Designing a minibinder against a Comamonadaceae ATPase

The target is an ATPase from Comamonadaceae, possibly a single domain of it.

Target sequence: MHHAPFTISRLLKAPRPLVWEVYSSPAHLQHWLGPKGSTVTHSQLDFREGGSYHYAMTLEGGMELWGKWLFLELQAPEKLVLVQCFSDPQGGATRNPWAAGWPMYTHSTTTLTEQDGGTLMTLVWAPHEASAEEEALFAASHDSMRQGWSGNIDVLEDYLSLLQTA

Starting binder: SRREIIEYIIRMLERVPDGSGAFDKLKTVIDQIFWIFPMIGAMDEDIEEELELLDEAVDARNPEKTRRHRRRLLELLRRELRRE

A model of the two together, with the target as the first chain:
């Protein structure tokens, strides 16, 4: 069974080269990656096709989680394609520890298009090589995903604003 | 585990003090809960609805609605734990 992927877009009030920079630099990623109030505690970036990003973050109440991205396609300054998973502290791929039916791997494509004096960011996110059960759980979670991504994009917007006024 | 993450969410909501000065802190907690929810899997629709109502109350800085929806959300989350 096939499900539509998750899609969210936002017109960012920043030039595209700056938006690309904050996606492609560990000095920037740690300031906007994750929900408001989280702190990135590990950030190791090899920003190239075939490279990876390995990170940890601590949420407001002290919970720690680890994740990893594997870069499939990087077309600066406009397109970033990656596969992501949870990870252990050594960089190994792991399953989501909270939901048995969550896909081990997900695939995202982020595109950046110059528009109206800013940058239209579009994220397309879907399960990667997942079972039918995993696809169904992911598809059932789209409303929650929109709220979570919207909050993370708000953090990105605030960060971009800070960089432009400093 | 699913039980552990639900307990964590309850603790985050409970740790924010009651009162008119707590809206920004509660907003941060709400944003993190929204980020967590997809990764927990199937959560009851009434839990998601109460979180949205709490978010709206906090955005409006309405202390009575904030207390009401936080209480209801906590009740629903505790119900979820009893099913675990």
């Amino acid at each position: 069974m096939h499900h539509a992927p998750f899609t969210i877009s936002r017109l960012l009030k920043a030039p595209r080269p700056l938006v690309w920079e904050v996606y492609s630099s560990p000095a920037h990623l740690q300031h906007w990656l994750g929900p408001k109030g989280s702190t990135v505690t590990h950030s190791q970036l090899d920003f190239r096709e075939g490279g990876s990003y390995h990170y940890a973050m601590t949420l407001e109440g002290g919970m720690e989680l680890w994740g990893k991205w594997l870069f499939l396609e990087l077309q600066a300054p406009e397109k970033l394609v990656l596969v992501q998973c949870f990870s252990d502290p050594q960089g190994g791929a792991t399953r989501n520890p909270w939901a048995a039916g969550w896909p081990m791997y997900t695939h995202s494509t982020t595109t950046l298009t110059e528009q109206d004096g800013g940058t239209l960011m579009t994220l397309v996110w879907a399960p990667h090589e997942a079972s039918a059960e995993e696809e169904a759980l992911f598809a059932a979670s789209h409303d929650s995903m929109r709220q979570g991504w919207s909050g993370n994009i708000d953090v990105l917007e605030d960060y971009l604003s800070l960089l432009q006024t400093a | 585990s699913r039980r552990e993450i639900i307990e964590y969410i309850i603790r985050m909501l409970e740790r924010v003090p009651d009162g008119s000065g707590a809206f920004d802190k509660l907003k941060t907690v709400i944003d993190q809960i929204f980020w967590i929810f997809p990764m927990i899997g199937a959560m009851d629709e009434d839990i998601e609805e109460e979180l949205e109502l709490l978010d709206e109350a906090v955005d409006a800085r309405n202390p009575e609605k904030t207390r009401r929806h936080r209480r209801r959300l906590l009740e629903l989350l505790r119900r979820e734990l009893r099913r675990e």

Every structure and outcome here is a computational prediction, and none comes from an assay.

1. Does the candidate with P38W and M39L outperform the starting design in predicted binding? Result: No, it underperforms. In the binder's second helix, W38 trades proline's contact with target S144 for W125 and W149, keeping M145. L39 retains a backbone hydrogen bond to target N96 but loses methionine's packing against F86 and W98. Giving up that aromatic surface may outweigh tryptophan's added reach.

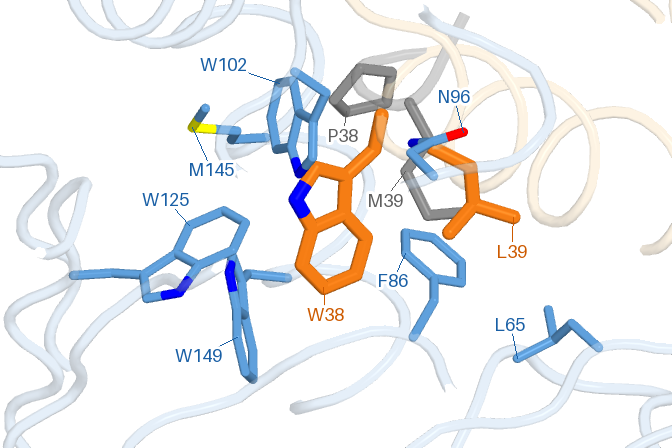
P38W and M39L near target F86, N96, W125, M145 and W149, with old side chains gray, new ones orange and target residues blue. In every panel, a dashed line is a polar contact in that particular model; only those that persist from model to model count as bonds in the text.

2. Consider D31W, I40R, G41S and E48R. Do they raise, lower or preserve predicted binding? Result: They lower it sharply, and the complex cannot be modelled reliably. Binder D31, I40 and G41 only graze the target, while E48, in the third helix, hydrogen-bonds to target S144. Added bulk and altered charge could both matter, but the cause is unresolved.

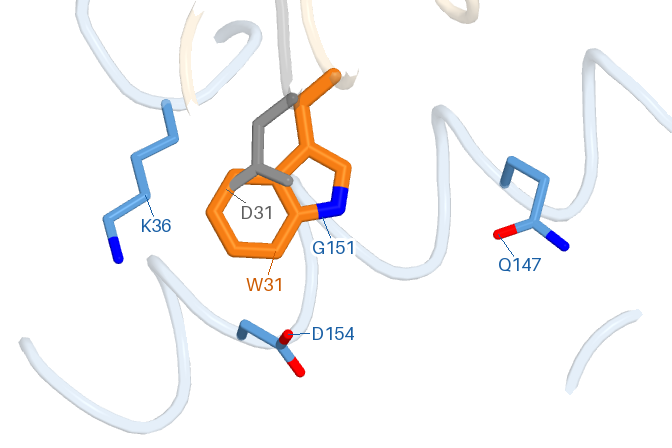
D31W with target K36, Q147, G151 and D154.

3. Do T28F, D31T, I36M and A42N help or hurt predicted binding? Result: They hurt badly, leaving the binder's placement uncertain. Of the original residues, only binder I36 rests firmly on the target, against L59. The others skirt the interface, and these contacts do not explain so large a drop.

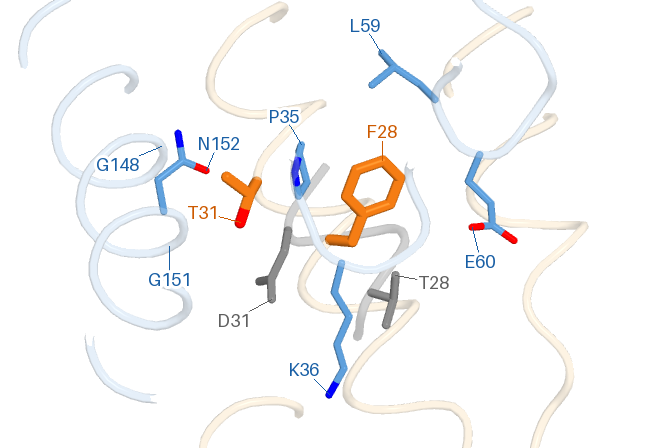
T28F and D31T with target P35, K36, L59 and E60.

4. May I ask whether F34I, W35F, M39H and A42R are bad news for predicted binding? Result: No, they are good news, and this candidate becomes the incumbent. Binder H39 keeps methionine's contacts and adds target W102 and W125, plausibly because a flat ring suits these aromatic neighbors. The smaller F35 still covers target P35, M57 and L65, I34 stays against Q147, and R42 just brushes L137. No swap can take sole credit.

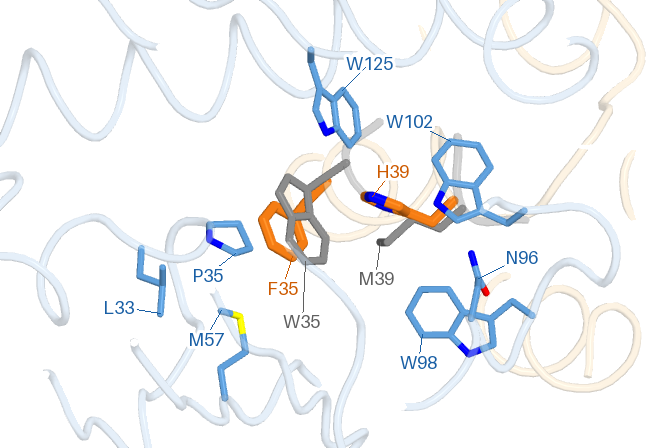
M39H and W35F with target P35, M57, N96, W98, W102 and W125.

5. Are Y8T, F35L, F37Y and R42Y predicted to strengthen or weaken binding? Result: To weaken it greatly, with no dependable binding arrangement. In the incumbent's first helix, Y8 lies against target E60 and M63 and hydrogen-bonds to the E60 backbone, while F35 covers a hydrophobic patch. Removing both rings is a likelier cause than altering the peripheral positions 37 and 42.

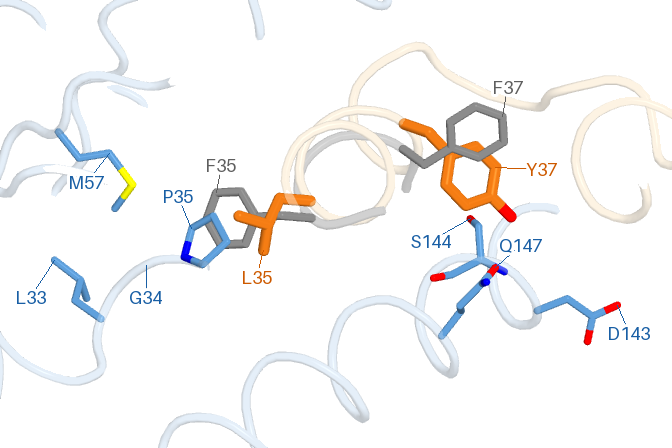
F35L and F37Y, laid onto the earlier design's pose, with target P35, M57, S144 and Q147.

6. True or false: Y8K and I34R would cost the binder some predicted binding. Result: True, binding is lost in the model. Binder K8 still reaches target M63 but gives up tyrosine's contacts with E60, despite that residue's opposite charge. R34 forms a hydrogen bond to target Q147, which apparently does not compensate. A flexible lysine may cover this surface less well than a ring.

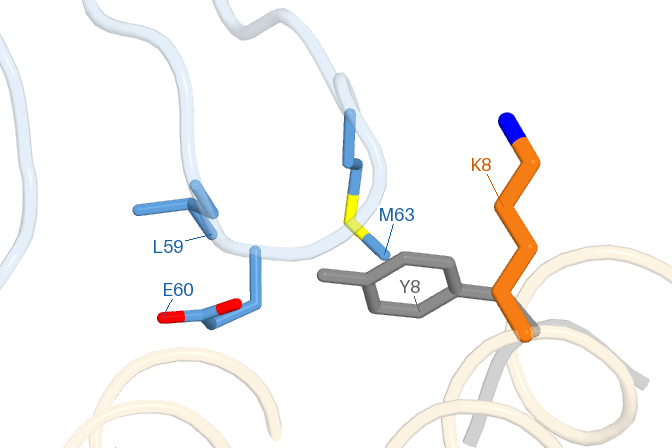
Y8K with target L59, E60 and M63.

7. Is it correct that I5K with M12N outperforms the incumbent in predicted binding? Result: Incorrect; it falls far short, and no trustworthy complex emerges. Binder I5 sits against target M63 and W98, and M12 against E60 and G61. Making both polar probably spoils the first helix's hydrophobic contact face.

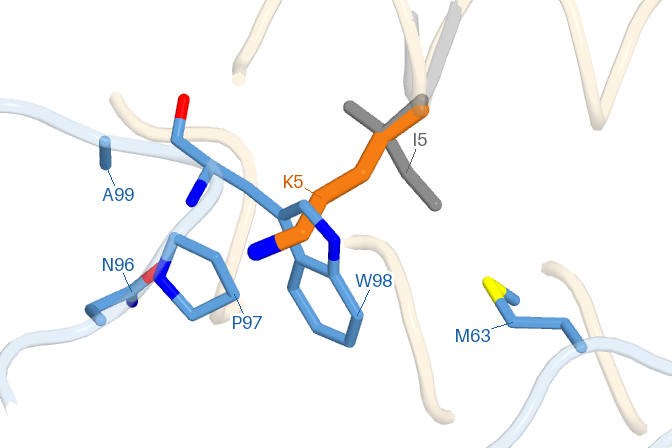
I5K, laid onto the earlier design's pose, with target M63, P97 and W98.

8. Consider M12S and R42M. Do they raise, lower or preserve predicted binding? Result: They lower it steeply. Binder S12 no longer reaches target E60 and G61, and binder T28 and I40 slip from target E60 and W98. M42, in a loop, does gain target A140. With both shorter, polar replacements faring poorly, M12 looks valuable, though neither was tested alone.

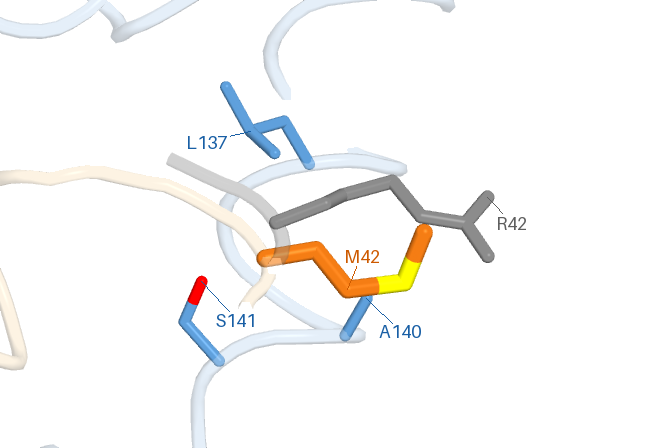
R42M with target L137, A140 and S141.

9. Do S1V and F35L help or hurt predicted binding? Result: They hurt severely, and the model cannot settle on a placement. Binder S1 bonds to target P97 through its backbone, which valine could also offer. Suspicion therefore falls on F35L, now in a second poor candidate: leucine may cover target P35, M57 and L65 less well than a ring.

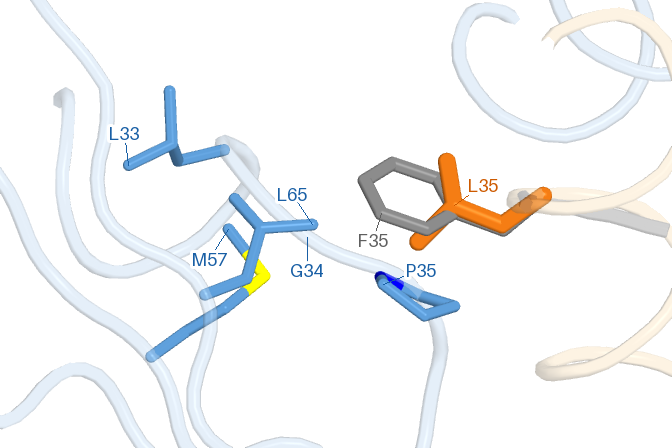
F35L, laid onto the earlier design's pose, with target P35, M57 and L65.

10. Might R15N and T28V be bad news for predicted binding? Result: Neither bad nor good, so the incumbent stays. Binder position 15 loses only a glancing contact with target G61. V28 leans on target E60 just as the similarly shaped threonine does, suggesting that the hydroxyl is dispensable.

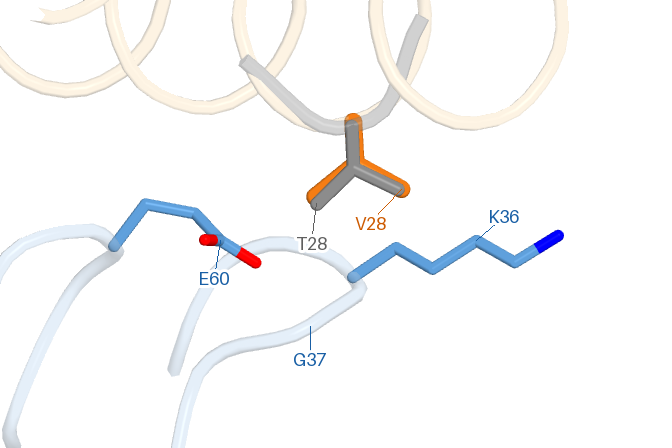
T28V with target K36, G37 and E60.

11. Are Q32T and I34N predicted to strengthen or weaken binding? Result: To strengthen it, and both enter the incumbent. Binder T32 stays against target L59 and E60 but gives up P35 and glutamine's hydrogen bonds to the K36 and E60 backbones. N34 keeps target Q147, a polar neighbor suited to an amide. Meanwhile binder Y8 gains hydrogen bonds to the target backbone at G62 and M63, and binder D31 meets target K36. The gain may come from this reseating.

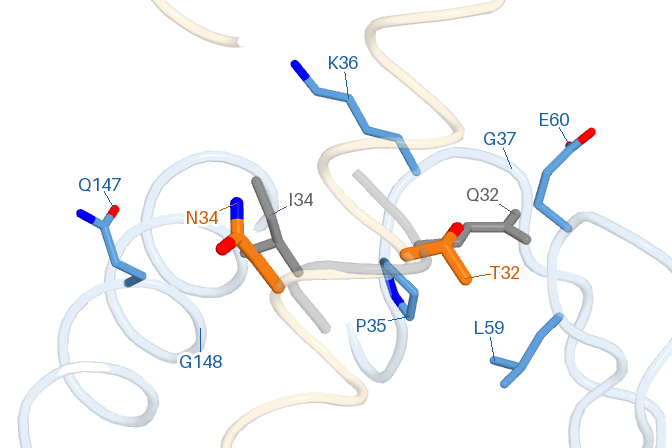
Q32T and I34N with target P35, K36, L59, E60 and Q147.

12. True or false: T32G and E48D would cost the binder some predicted binding. Result: True, and the modelled loss is large. Binder G32 has no side chain to lay against target L59 and E60, and the new Y8 and D31 contacts vanish. D48 also lets go of target S144. Glycine's tendency to loosen a helix may add to the damage.

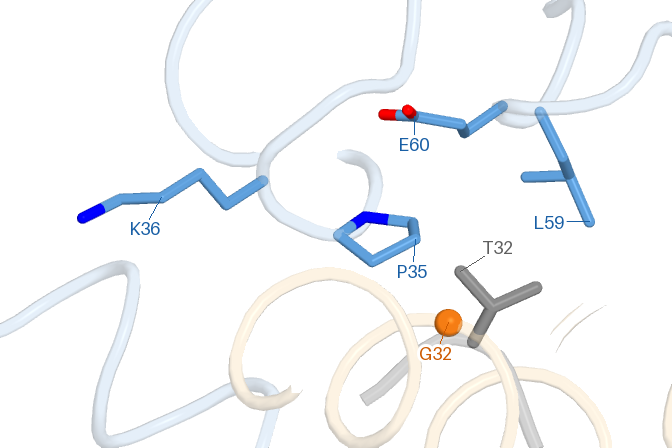
T32G with target P35, K36, L59 and E60.

13. Does T28I with H39N outperform the incumbent in predicted binding? Result: No, it underperforms by a wide margin. Binder I28 adds contact with target K36, but N39 loses target W102 and W125 while keeping F86, W98 and the N96 backbone bond. Binder D31 also leaves target K36, and E48 loses its hydrogen bond to target S144. Asparagine probably underfills the aromatic pocket.

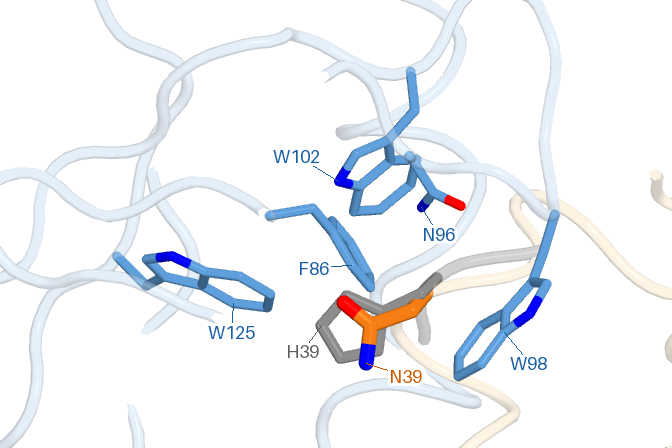
H39N with target F86, N96, W98, W102 and W125.

14. Consider P38G and G41L. Do they raise, lower or preserve predicted binding? Result: They preserve it, and neither is kept. Binder G38 only skims target S144 and M145, where proline sits firmly, while loop residue L41 settles against target A99. Other contacts shift both ways, so gains and losses may cancel.

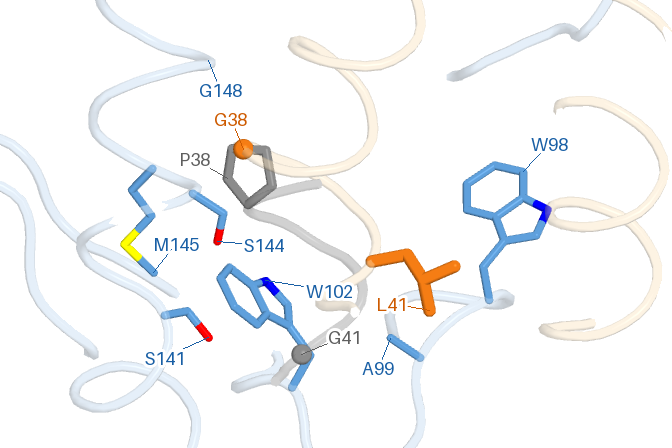
P38G and G41L with target A99, S141, S144 and M145.

15. Do P38V and E48G help or hurt predicted binding? Result: They help, and this candidate becomes the incumbent. Binder V38 leaves target S144, keeps M145 and reaches W125, G148 and W149, a largely nonpolar recess that suits a compact hydrophobe. Replacing proline may also steady the helix. G48 drops the hydrogen bond to target S144, so that bond appears expendable.

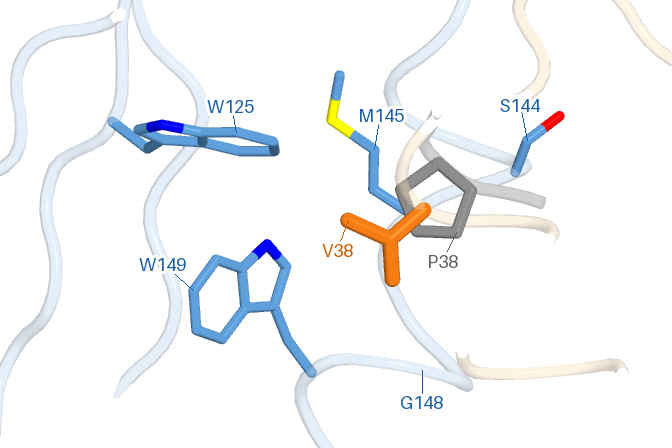
P38V with target W125, S144, M145, G148 and W149.

16. May I ask whether Y8F, V38I, E45D and G48D are bad news for predicted binding? Result: Neither bad nor good, and the incumbent stands. Binder F8 loses tyrosine's hydrogen bonds but stays against target G61 and M63, hinting that the ring matters more than the hydroxyl. I38 occupies the same recess without touching target M145. D45 remains near the like-charged target D143, and D48 bonds to target S144, which makes T32G the likelier culprit in candidate 12.

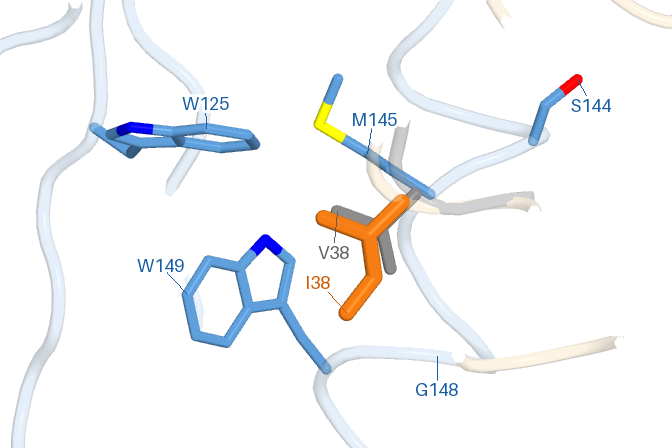
V38I with target W125, M145, G148 and W149.

17. Are T28I and T32N predicted to strengthen or weaken binding? Result: Neither; predicted binding stays about the same, and the incumbent remains. Binder N32 trades target L59 for P35 and hydrogen bonds to the K36 and E60 backbones. I28 again adds target K36, while binder K25 leaves target E60. Since T28I is tolerated here, H39N more probably explains candidate 13.

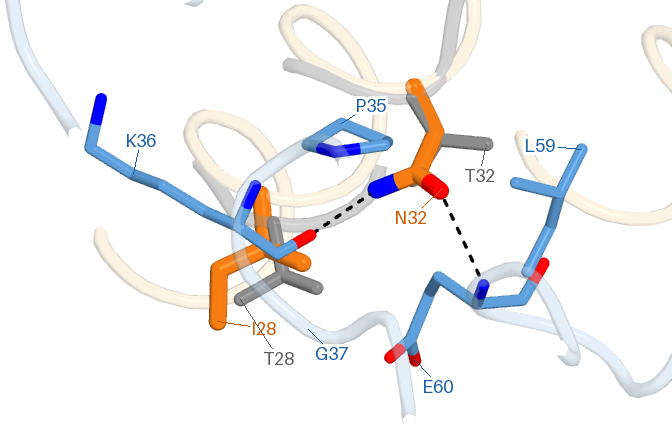
T32N and T28I with target P35, K36, L59 and E60.

18. True or false: G48H and K65G would cost the binder some predicted binding. Result: False; predicted binding is retained, though neither swap is adopted. Binder H48 restores the hydrogen bond to target S144 without evident benefit. Binder position 65, in the fourth helix, has no lasting target contact either way.

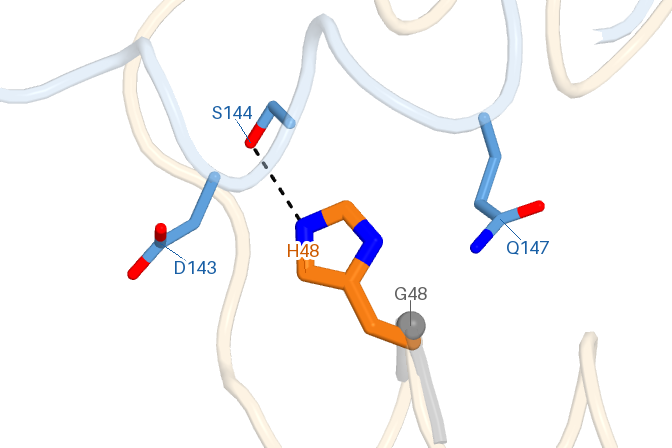
G48H with target D143, S144 and Q147.

The best design is candidate 15, which differs from the start by Q32T, F34N, W35F, P38V, M39H, A42R and E48G. Its interface is confidently modelled, and its predicted binding is far better than the starting design's.

Final binder: SRREIIEYIIRMLERVPDGSGAFDKLKTVIDTINFIFVHIGRMDEDIGEELELLDEAVDARNPEKTRRHRRRLLELLRRELRRE

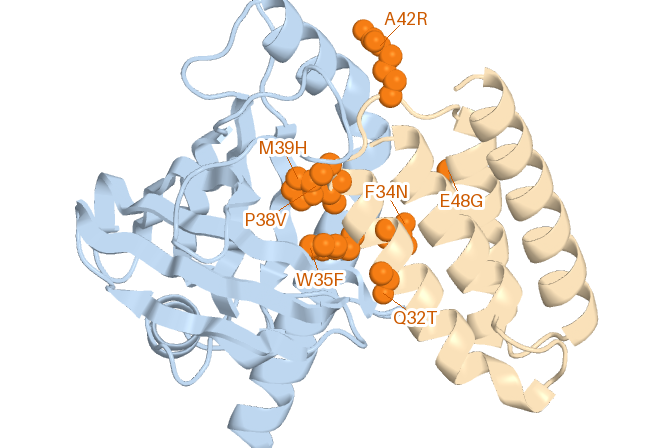
The final complex, with the target pale blue, the binder pale orange and side chains that differ from the start as orange spheres.

What does this target want from a binder? Since swaps always come in groups, each preference is an inference. On the binder's second helix, the predictions favor an aromatic ring at 35 against target P35, L59 and L65, valine or isoleucine at 38 against W125 and W149, and histidine at 39 among F86, W98 and W125. Threonine or asparagine serves at binder position 32 beside target E60, and asparagine at 34 beside Q147. On the first helix, they favor hydrophobic I5 against target M63 and W98, tyrosine or phenylalanine at 8 against G61 and M63, and M12 against E60.

Binder positions 28 and 48 tolerate several residues, and extra hydrogen bonds alone bring no reliable predicted gain. The predictions argue against lysine at binder position 5, lysine or threonine at 8, short polar residues at 12, glycine at 32, leucine at 35, and leucine or asparagine at 39, and they counsel caution with tryptophan at 38.